Mutating an antibody against ThiS

The target is the bacterial thiamine biosynthesis protein ThiS.

Target sequence: MVKIIVNGESRELEDEINIVSLMETLGYEKDVGAVAVNMTFVPSAKYEEKMIKEGDEVEILAPVCGG

Starting antibody Fv, with heavy (H:) and light (L:) chains each numbered sequentially: VH: EVQLVESGGGLVQPGGSLRLSCAASGFTLDDYRMHWVRQAPGKGLEWVAYIRANVDFIDYADSVKGRFTISADTSKNTAYLQMNSLRAEDTAVYYCARTEDKLSPDGLILNWYWGQGTLVTVSS VL: DIQMTQSPSSLSASVGDRVTITCRASQDIDEALAWYQQKPGKAPKLLIYSADTLQSGVPSRFSGSGSGTDFTLTISSLQPEDFATYYCQQLESPPFTFGQGTKVEIK

Here is the predicted structure of the unmutated complex.
């Protein structure tokens, strides 16, 4: 189990996942918007390689899919 | 206006304990990361701990794990650092700091707000 | 833990010189790097975050670059008020470690 913060709310994941998978899991559109992890901006080109791990604080600004 | 005021520093013997306070004003403490950062005389900066009280996220530097405890009292808008089993190498000015980050489509805005620091001296 | 190593530990330069300070992370931290300026008796001042983003109110002679493990702070034309110690800090993951600092002295 991996505990993180997303947009100020606690979340639990089964394992570490990248930003693309996190956004899919949470229902966000992944190619539009912006992401920061722990006080650092993450460029969209880095979403697939950036792994989210225990204790990370993630901010996501993106439209919600299927809205 | 954002203000952070540290207190509780002083002289303490090795093995002793001391509790630092960081009184916050101009914002609600539980909405932000609160850090302790220390600097030994003539030395560099060392990050010590942080807390995000609204979600109970806490972490520590290895050098203080098991000896220091960070906490917050949101009703008093104050963060604390309880320091136990103090050693000479813990002698430093201790800064309380708040970080704020705001994400927009154009990027991230990051701000650090610092207190004035409080001196802790651990000496026989 | 991620260790941050700065080079040089100190330097002397004249007003108008271009100054370069480097910071190396012990592991890949992507763009999660901040630079600080600290003058004696004062708290640190954030100059740059996310490797290359200039903080509001910081003069444009300061710039940052790098990604992964190697990062650079550049002062394009050193001014008398730039006499200070500079620190990098990784913000990838706790503990958010600082480099050991670089003291810049004006000749």
């Amino acid at each position: 189990m991996v505990k993180i913060i997303v947009n100020g709310e606690s979340r639990e994941l089964e394992d570490e996942i990248n930003i693309v998978s996190l956004m899919e899991t949470l229902g966000y559109e992944k190619d539009v918007g912006a992401v920061a992890v722990n006080m650092t901006f993450v460029p969209s080109a880095k979403y697939e390689e950036k792994m989210i791990k225990e204790g990370d604080e993630v901010e996501i600004l993106a439209p919600v899919c299927g809205g | 206006e954002v203000q952070l005021v540290e207190s509780g520093g002083g002289l303490v013997q090795p093995g002793g304990s001391l509790r630092l306070s960081c009184a916050a004003s101009g914002f609600t403490l539980d909405d932000y990361r609160m850090h302790w950062v220390r600097q030994a005389p003539g030395k560099g900066l060392e990050w010590v701990a942080y807390i995000r009280a609204n979600v109970d996220f806490i972490d520590y530097a290895d050098s203080v794990k098991g000896r220091f405890t960070i906490s917050a009292d949101t009703s008093k808008n104050t963060a604390y650092l309880q320091m136990n089993s103090l050693r000479a190498e813990d002698t430093a000015v201790y800064y309380c700091a708040r970080t704020e980050d705001k994400l927009s489509p154009d990027g991230l805005i990051l701000n650090w707000y610092w207190g004035q620091g409080t001196l802790v001296t651990v000496s026989s | 833990d991620i260790q941050m190593t700065q080079s040089p530990s100190s330097l002397s330069a004249s007003v108008g010189d271009r100054v370069t300070i480097t910071c190396r992370a012990s592991q890949d931290i992507d763009e999660a790097l901040a630079w600080y300026q600290q003058k004696p008796g004062k708290a640190p001042k954030l100059l740059i975050y996310s490797a290359d983003t200039l903080q509001s109110g910081v003069p444009s002679r300061f710039s940052g670059s790098g990604s992964g493990t190697d990062f650079t702070l550049t002062i394009s034309s050193l001014q008398p008020e730039d006499f200070a110690t500079y620190y990098c800090q990784q913000l990838e993951s706790p503990p958010f470690t600082f480099g050991q600092g670089t003291k810049v002295e004006i000749k």

Every structure and every change in binding described here is a computed prediction, unconfirmed by measurement.

Assume we introduce L:Asp30Asn in CDR-L1, where the aspartate forms a salt bridge with the target's Lys50 but also sits near its Glu49. Is binding predicted to drop? No, it is predicted to stay level. Asparagine only grazes Lys50, and removing the charge probably gives up an attraction and a repulsion together. The starting design remains the parent sequence, the best so far and the one each mutant is built on and compared with.

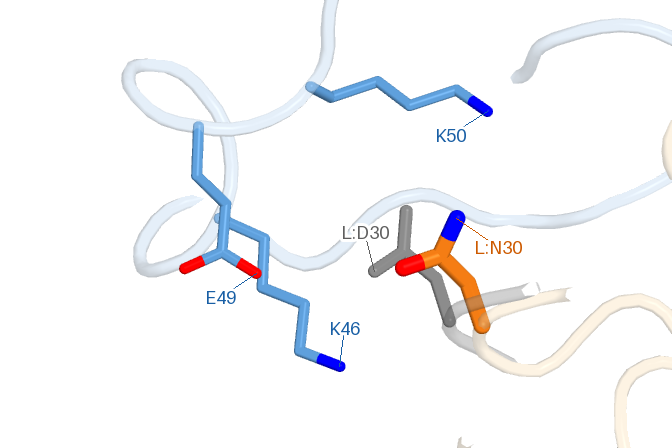
L:Asp30Asn near the target's Lys46, Glu49 and Lys50, with the old side chain gray, the new one orange and target residues blue. These views use one predicted model apiece and draw its polar contacts as dashes; the text goes by what most predictions agree on, which may be fewer bonds.

Suppose someone swaps in H:Arg33Tyr. This CDR-H1 arginine lies against Met39 and pairs with Glu57 (residues without a prefix belong to the target). Would that be an upgrade? No, it is predicted to be a large downgrade. The mutant has no reliable binding pose, so its contacts cannot be read. A rigid aromatic ring may fit poorly where a flexible, charged chain reaches the glutamate.

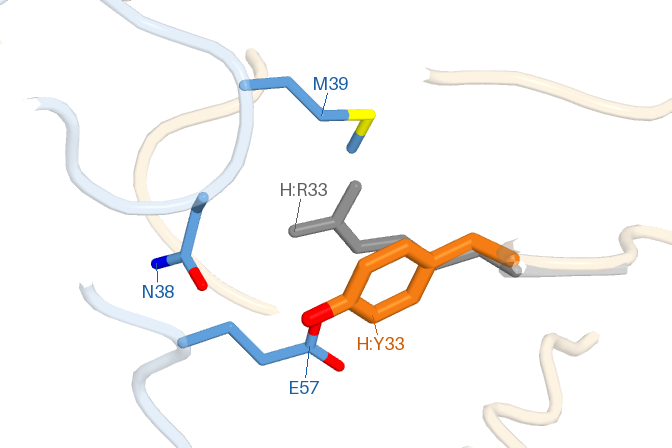
H:Arg33Tyr laid onto the parent's pose, with the target's Asn38, Met39 and Glu57.

What happens to binding in the H:Ile58Thr/L:Glu31Gly mutant? H:Ile58 in CDR-H2 has no consistent contact with the target, while L:Glu31 in CDR-L1 forms a salt bridge with Lys46. Predicted binding stays put. The threonine also stays clear of the target, the glycine just brushes Thr40, and H:Phe57 loses touch with Ile4 and Glu57. The Lys46 bridge seems dispensable, although the paired mutations could mask each other.

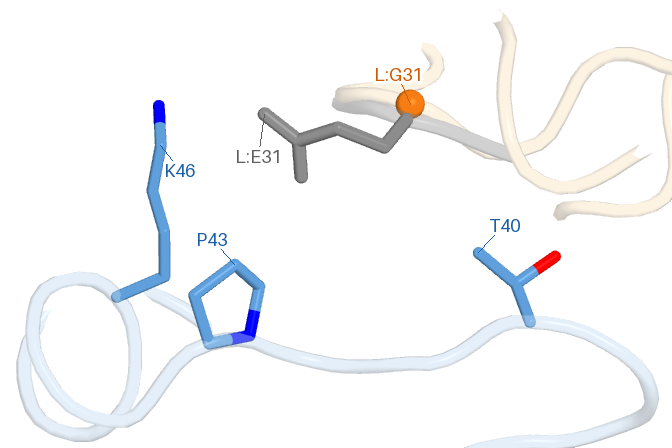
L:Glu31Gly with the target's Thr40, Pro43 and Lys46.

Would H:Arg33Gln, another replacement for the arginine that meets Met39 and Glu57, make the binder better? Probably not; the prediction looks unchanged. Glutamine gives up the Met39 contact but hydrogen-bonds to Glu57, and neighbouring contacts shift a little. Set beside the tyrosine result, this suggests that a flexible polar side chain able to reach Glu57 matters more here than the positive charge does.

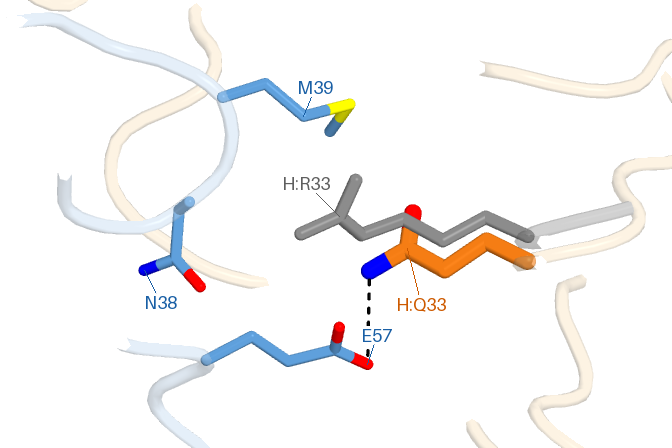
H:Arg33Gln with the target's Asn38, Met39 and Glu57.

Is L:Glu92Ile worse at binding than the parent sequence? The CDR-L3 glutamate forms salt bridges with Lys50 and Lys53, and its backbone hydrogen-bonds to Asn38. Yes, the mutant is predicted to be worse. The backbone bond survives, but the salt bridges go. That likely explains the loss, since a hydrocarbon side chain offers nothing to the lysines' charged tips.

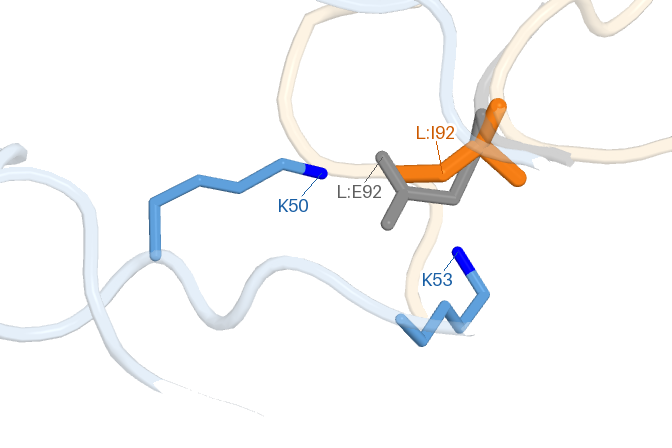
L:Glu92Ile with the target's Lys50 and Lys53.

How does H:Leu108Pro affect recognition of the target? This CDR-H3 leucine nestles against Ala36, Met39, Thr40 and Phe41. Predicted recognition suffers badly. Proline keeps only the Phe41 contact, while H:Leu103 loses Phe41 and H:Arg33 trades Met39 for a hydrogen bond to Asn38. Proline is probably too short to cover this largely hydrophobic patch, and its ring may also distort the loop.

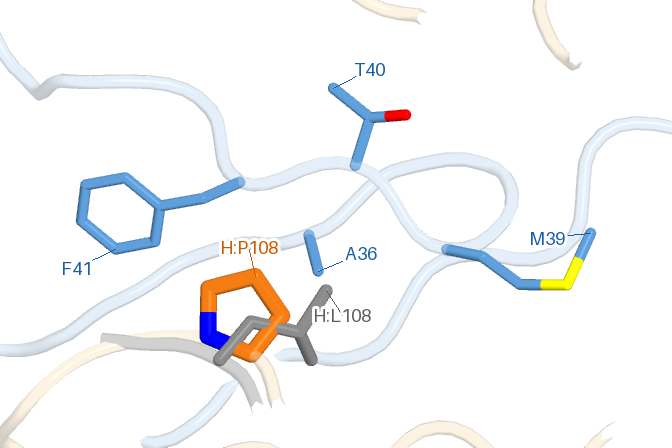
H:Leu108Pro with the target's Ala36, Met39, Thr40 and Phe41.

Assume we make H:Gly107Tyr next door, where the glycine only skims Phe41. Is binding predicted to drop? Yes, it is. The tyrosine does settle against Ala34 and Phe41, but H:Leu108 loses Ala36, and CDR-H2 shifts, with H:Val55 leaving Ile5 and H:Phe57 leaving Ile4. Other contacts appear, including a salt bridge from H:Arg52 to Glu59. The added bulk seems to disturb the existing fit by more than the new contacts repay.

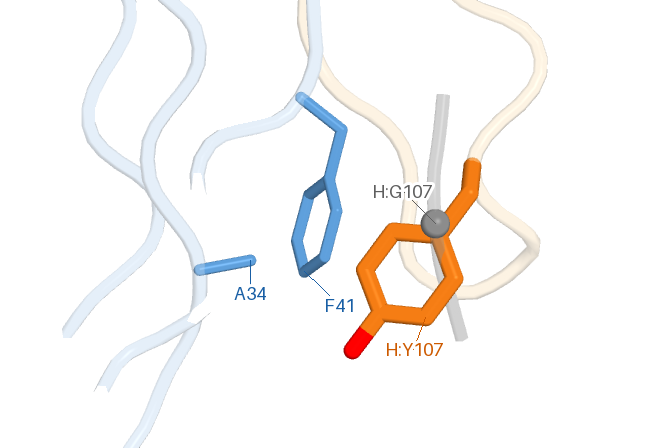
H:Gly107Tyr with the target's Ala34 and Phe41.

Suppose H:Pro105Ile goes into the same loop, replacing a proline that rests on Leu61. Is that an upgrade? No, the prediction is more of a wash. Isoleucine holds on to Leu61 and also reaches Gly33. A modest nonpolar side chain may be all this spot needs, and the proline ring does not appear essential.

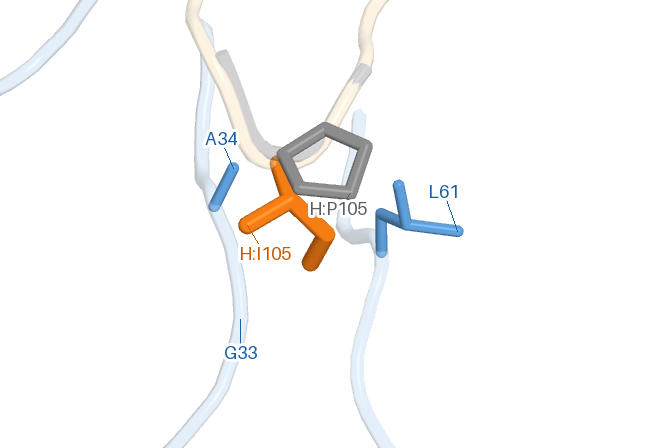
H:Pro105Ile with the target's Gly33, Ala34 and Leu61.

What happens to binding with H:Phe57Trp? The CDR-H2 phenylalanine lies across Ile4, Ile5, Gly55 and Glu57. Predicted binding goes up. Tryptophan keeps those contacts and extends to Lys3, while H:Tyr50 comes up against Glu57. The broader ring plausibly covers more of the target's first strand and the loop beside it. This mutant becomes the parent sequence.

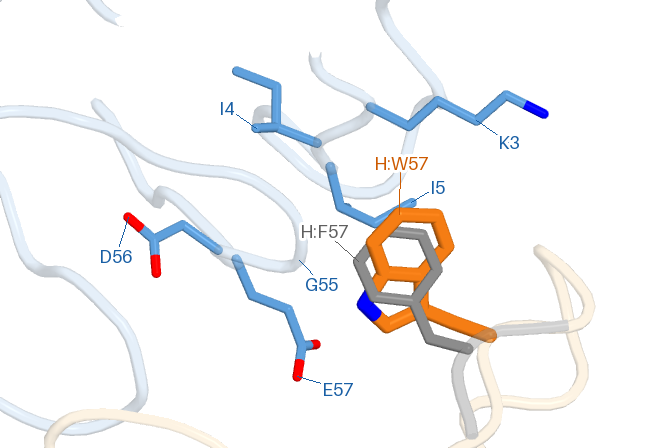
H:Phe57Trp with the target's Lys3, Ile4, Ile5, Gly55, Asp56 and Glu57.

Would L:Pro94Arg, at a CDR-L3 position with no lasting target contact, make the binder better? Probably, yes, according to the prediction. Arginine forms a salt bridge with Glu57 and a hydrogen bond to the backbone of Gly55. Elsewhere, the backbone of L:Glu92 bonds to Lys53, and H:Asp101 ends up near the similarly charged Glu59. The gain likely comes from a long, positive side chain reaching partners that proline cannot. L:Arg94 joins H:Trp57 in the parent sequence.

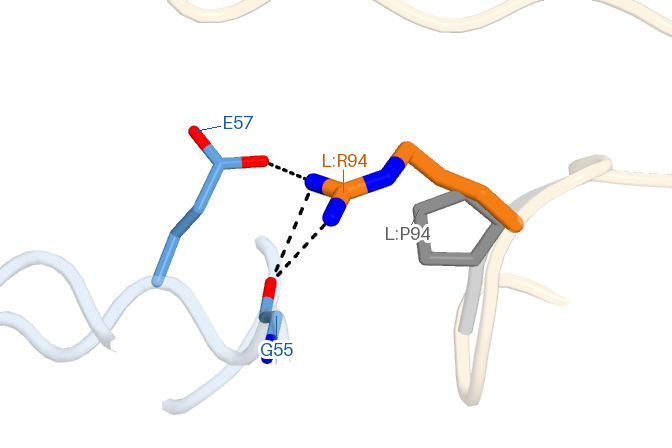
L:Pro94Arg with the target's Gly55 and Glu57.

Is H:Asp101Asn, which neutralises that CDR-H3 aspartate near Glu59, worse at binding than the parent sequence? Yes, it is predicted to be worse. Asparagine hardly meets Glu59, H:Leu103 loses Ile60, and the hydrogen bonds from L:Ser50 to the Phe41 backbone and from L:Arg94 to the Gly55 backbone disappear. Relieving a repulsion would normally help, so the local contact does not explain the result. The substitution may subtly change how the loop sits.

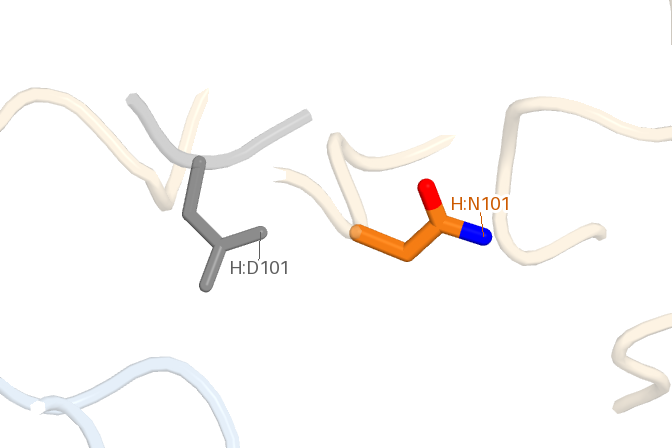
H:Asp101Asn, with the parent binder laid onto the mutant's pose and no target residue near enough to draw.

What does H:Trp57Arg/H:Asp101Val do to recognition? In the current parent, the tryptophan covers Lys3, Ile4, Ile5 and Gly55, and the aspartate is still near Glu59. Predicted recognition looks essentially the same. Arginine keeps Ile5 and Gly55 and bonds to the Gly55 backbone. Valine touches Met39, which L:Leu91 lets go, and H:Arg33 gains a salt bridge with Glu59. Gains and losses may cancel, so neither mutation can be called neutral on its own.

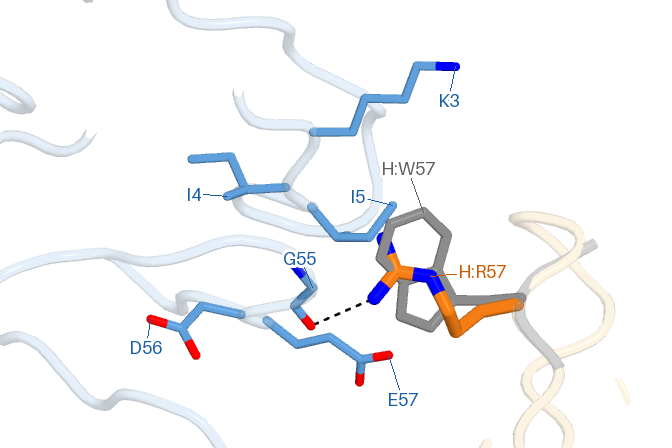
H:Trp57Arg with the target's Lys3, Ile4, Ile5, Gly55, Asp56 and Glu57.

Assume H:Arg52Tyr is introduced in CDR-H2, replacing an arginine that pairs with Glu57. Is binding predicted to drop? No, it is predicted to hold level. Tyrosine leans on Ile5 instead, and H:Tyr50 loses its Glu57 contact. The new packing may offset the missing salt bridge, particularly with H:Arg33 and L:Arg94 still available to the same glutamate.

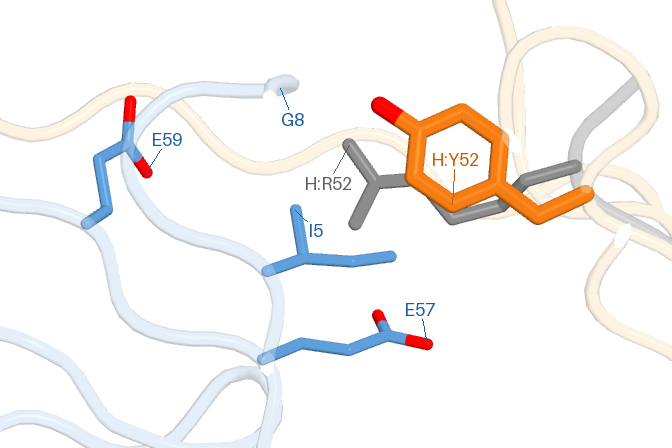
H:Arg52Tyr with the target's Ile5, Gly8, Glu57 and Glu59.

Suppose someone swaps in H:Leu108Asp/L:Ser50Val. The leucine covers Ala36, Met39, Thr40 and Phe41, and the CDR-L2 serine hydrogen-bonds to the Phe41 backbone. Would that be an upgrade? No, the prediction is a steep downgrade. Aspartate makes no stable contact, and H:Pro105 comes off Leu61. Valine touches Thr40 and Phe41 but cannot make the serine's bond, and H:Ile109 moves onto Phe41. Putting a charge at a hydrophobic patch is a likely cause, though either mutation could contribute.

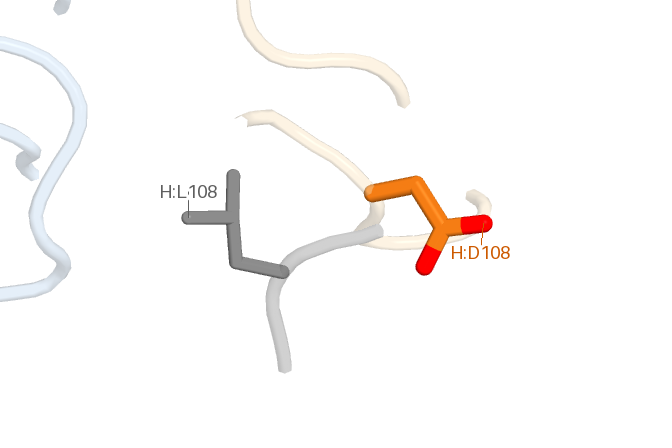
H:Leu108Asp, with the parent binder laid onto the mutant's pose and no target residue near enough to draw.

What happens to binding with H:Thr99Ile, at a CDR-H3 threonine that touches Met39? It likely goes down, the prediction says. Isoleucine still meets Met39, but L:Leu91 no longer does. Side chains from both antibody chains surround this methionine, so a larger one may crowd a neighbour out, even though its hydrophobic chemistry seems suitable.

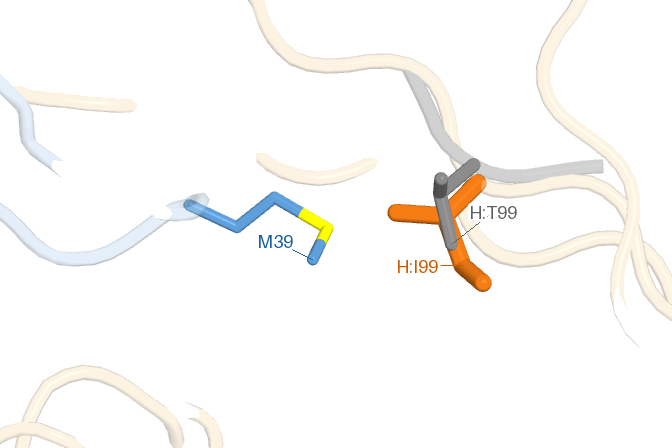
H:Thr99Ile with the target's Met39.

Would H:Asp101Ser/H:Leu108Glu make the binder better? It replaces the aspartate near Glu59 and the leucine on Ala36, Met39, Thr40 and Phe41. Probably not; it is predicted to be worse. Serine scarcely reaches Glu59, and glutamate finds no regular partner. H:Ile109 takes over Met39, Thr40 and Phe41, but H:Leu103 loses Ile60, L:Leu91 loses Met39, and L:Arg94 loses its bond to Gly55. The patch again seems to disfavor an acid, although the serine may share the blame.

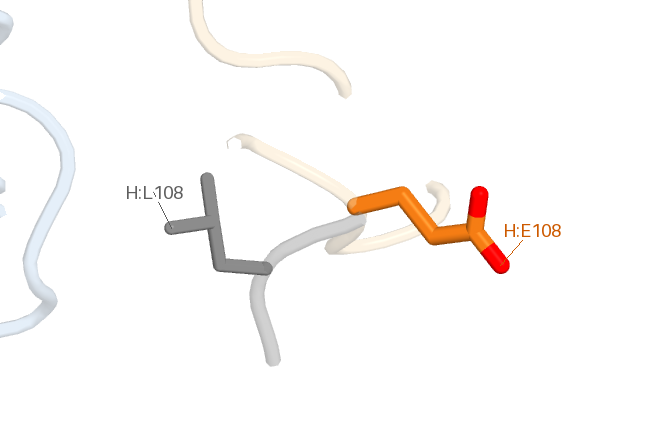
H:Leu108Glu, with the parent binder laid onto the mutant's pose and no target residue near enough to draw.

Is H:Gly107Val/L:Ala32His worse at binding than the parent sequence? The glycine sits at the edge of Phe41, and the CDR-L1 alanine rests against Thr40. Yes, it is predicted to be much worse. No dependable pose emerges, leaving no contacts to interpret. Both mutations enlarge small residues close to the target, so crowding is plausible and fits the H:Gly107Tyr result, but their effects cannot be separated.

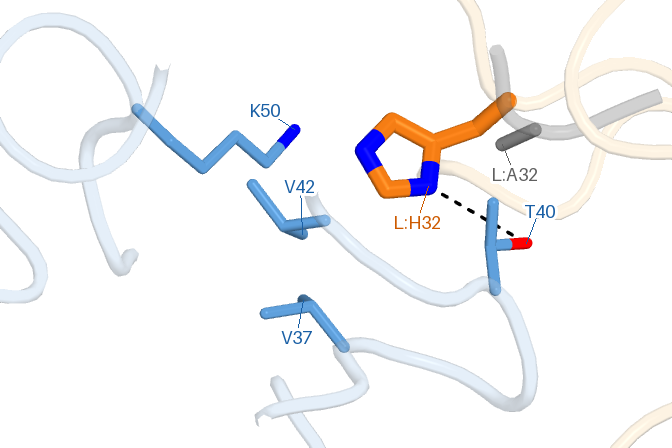
L:Ala32His with the target's Val37, Thr40, Val42 and Lys50.

How does L:Glu31Asn/L:Phe96Tyr affect recognition? The glutamate lies along Lys46 and forms a salt bridge with it, while the CDR-L3 phenylalanine touches Met39. Predicted recognition improves. Asparagine exchanges the salt bridge for a hydrogen bond to the Phe41 backbone, tyrosine keeps the Met39 contact, and H:Arg52 packs more closely against Glu57. The new backbone bond may be worth more than the Lys46 pairing, but neither mutation is tested alone. Both enter the parent sequence.

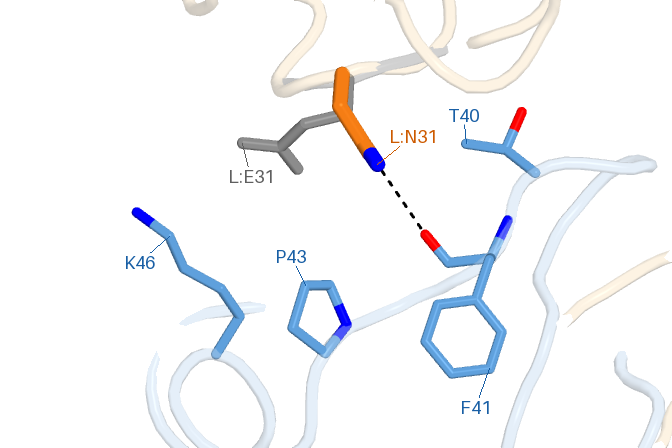
L:Glu31Asn with the target's Thr40, Phe41, Pro43 and Lys46.

The best design overall is therefore H:Phe57Trp/L:Glu31Asn/L:Pro94Arg/L:Phe96Tyr. It has a confidently modelled interface and is predicted to bind far better than the starting antibody.

Final sequence: VH: EVQLVESGGGLVQPGGSLRLSCAASGFTLDDYRMHWVRQAPGKGLEWVAYIRANVDWIDYADSVKGRFTISADTSKNTAYLQMNSLRAEDTAVYYCARTEDKLSPDGLILNWYWGQGTLVTVSS VL: DIQMTQSPSSLSASVGDRVTITCRASQDIDNALAWYQQKPGKAPKLLIYSADTLQSGVPSRFSGSGSGTDFTLTISSLQPEDFATYYCQQLESRPYTFGQGTKVEIK

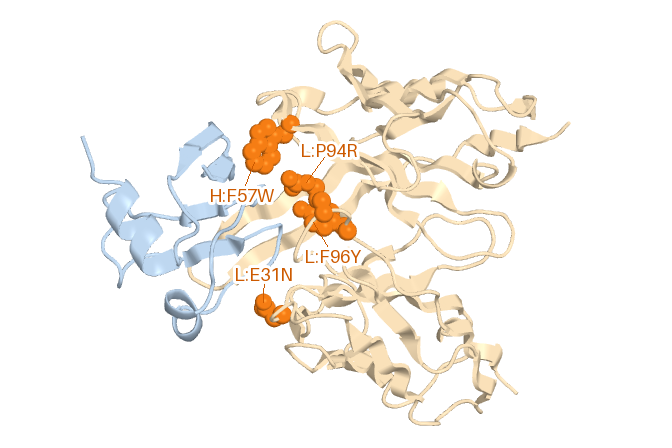
The final complex, with the target pale blue, the binder pale orange and the side chains that differ from the start shown as orange spheres.

For this target, the predictions favor a snug hydrophobic centre. H:Leu108 covers Ala36 and the stretch from Met39 to Phe41, and every mutant that replaces it fares worse. H:Leu103, never mutated here, spans Ala34, Val35, Phe41 and the strand from Glu59 to Leu61. Met39 is enclosed by residues including H:Thr99, H:Leu110, L:Leu91 and L:Tyr96. Beside this centre, a broad aromatic ring at H:57 suits the surface from Lys3 to Ile5.

Around the edge, the predictions favor matched polar partners: arginine at L:94 for Glu57 and the Gly55 backbone, arginine or glutamine at H:33 for Glu57, and glutamate at L:92 for Lys50 and Lys53. The best design also offers small hydrogen-bond partners at L:31 and L:50 to the Phe41 backbone. The salt bridges from L:30, L:31 and H:52 appear more negotiable.

The predictions argue against proline or an acid at H:108, tyrosine at H:33, a hydrophobic replacement at L:92, and extra bulk at H:99, H:107 and possibly L:32. They also favor leaving H:Asp101 in place, since no mutant that removes its apparent repulsion with Glu59 comes out ahead.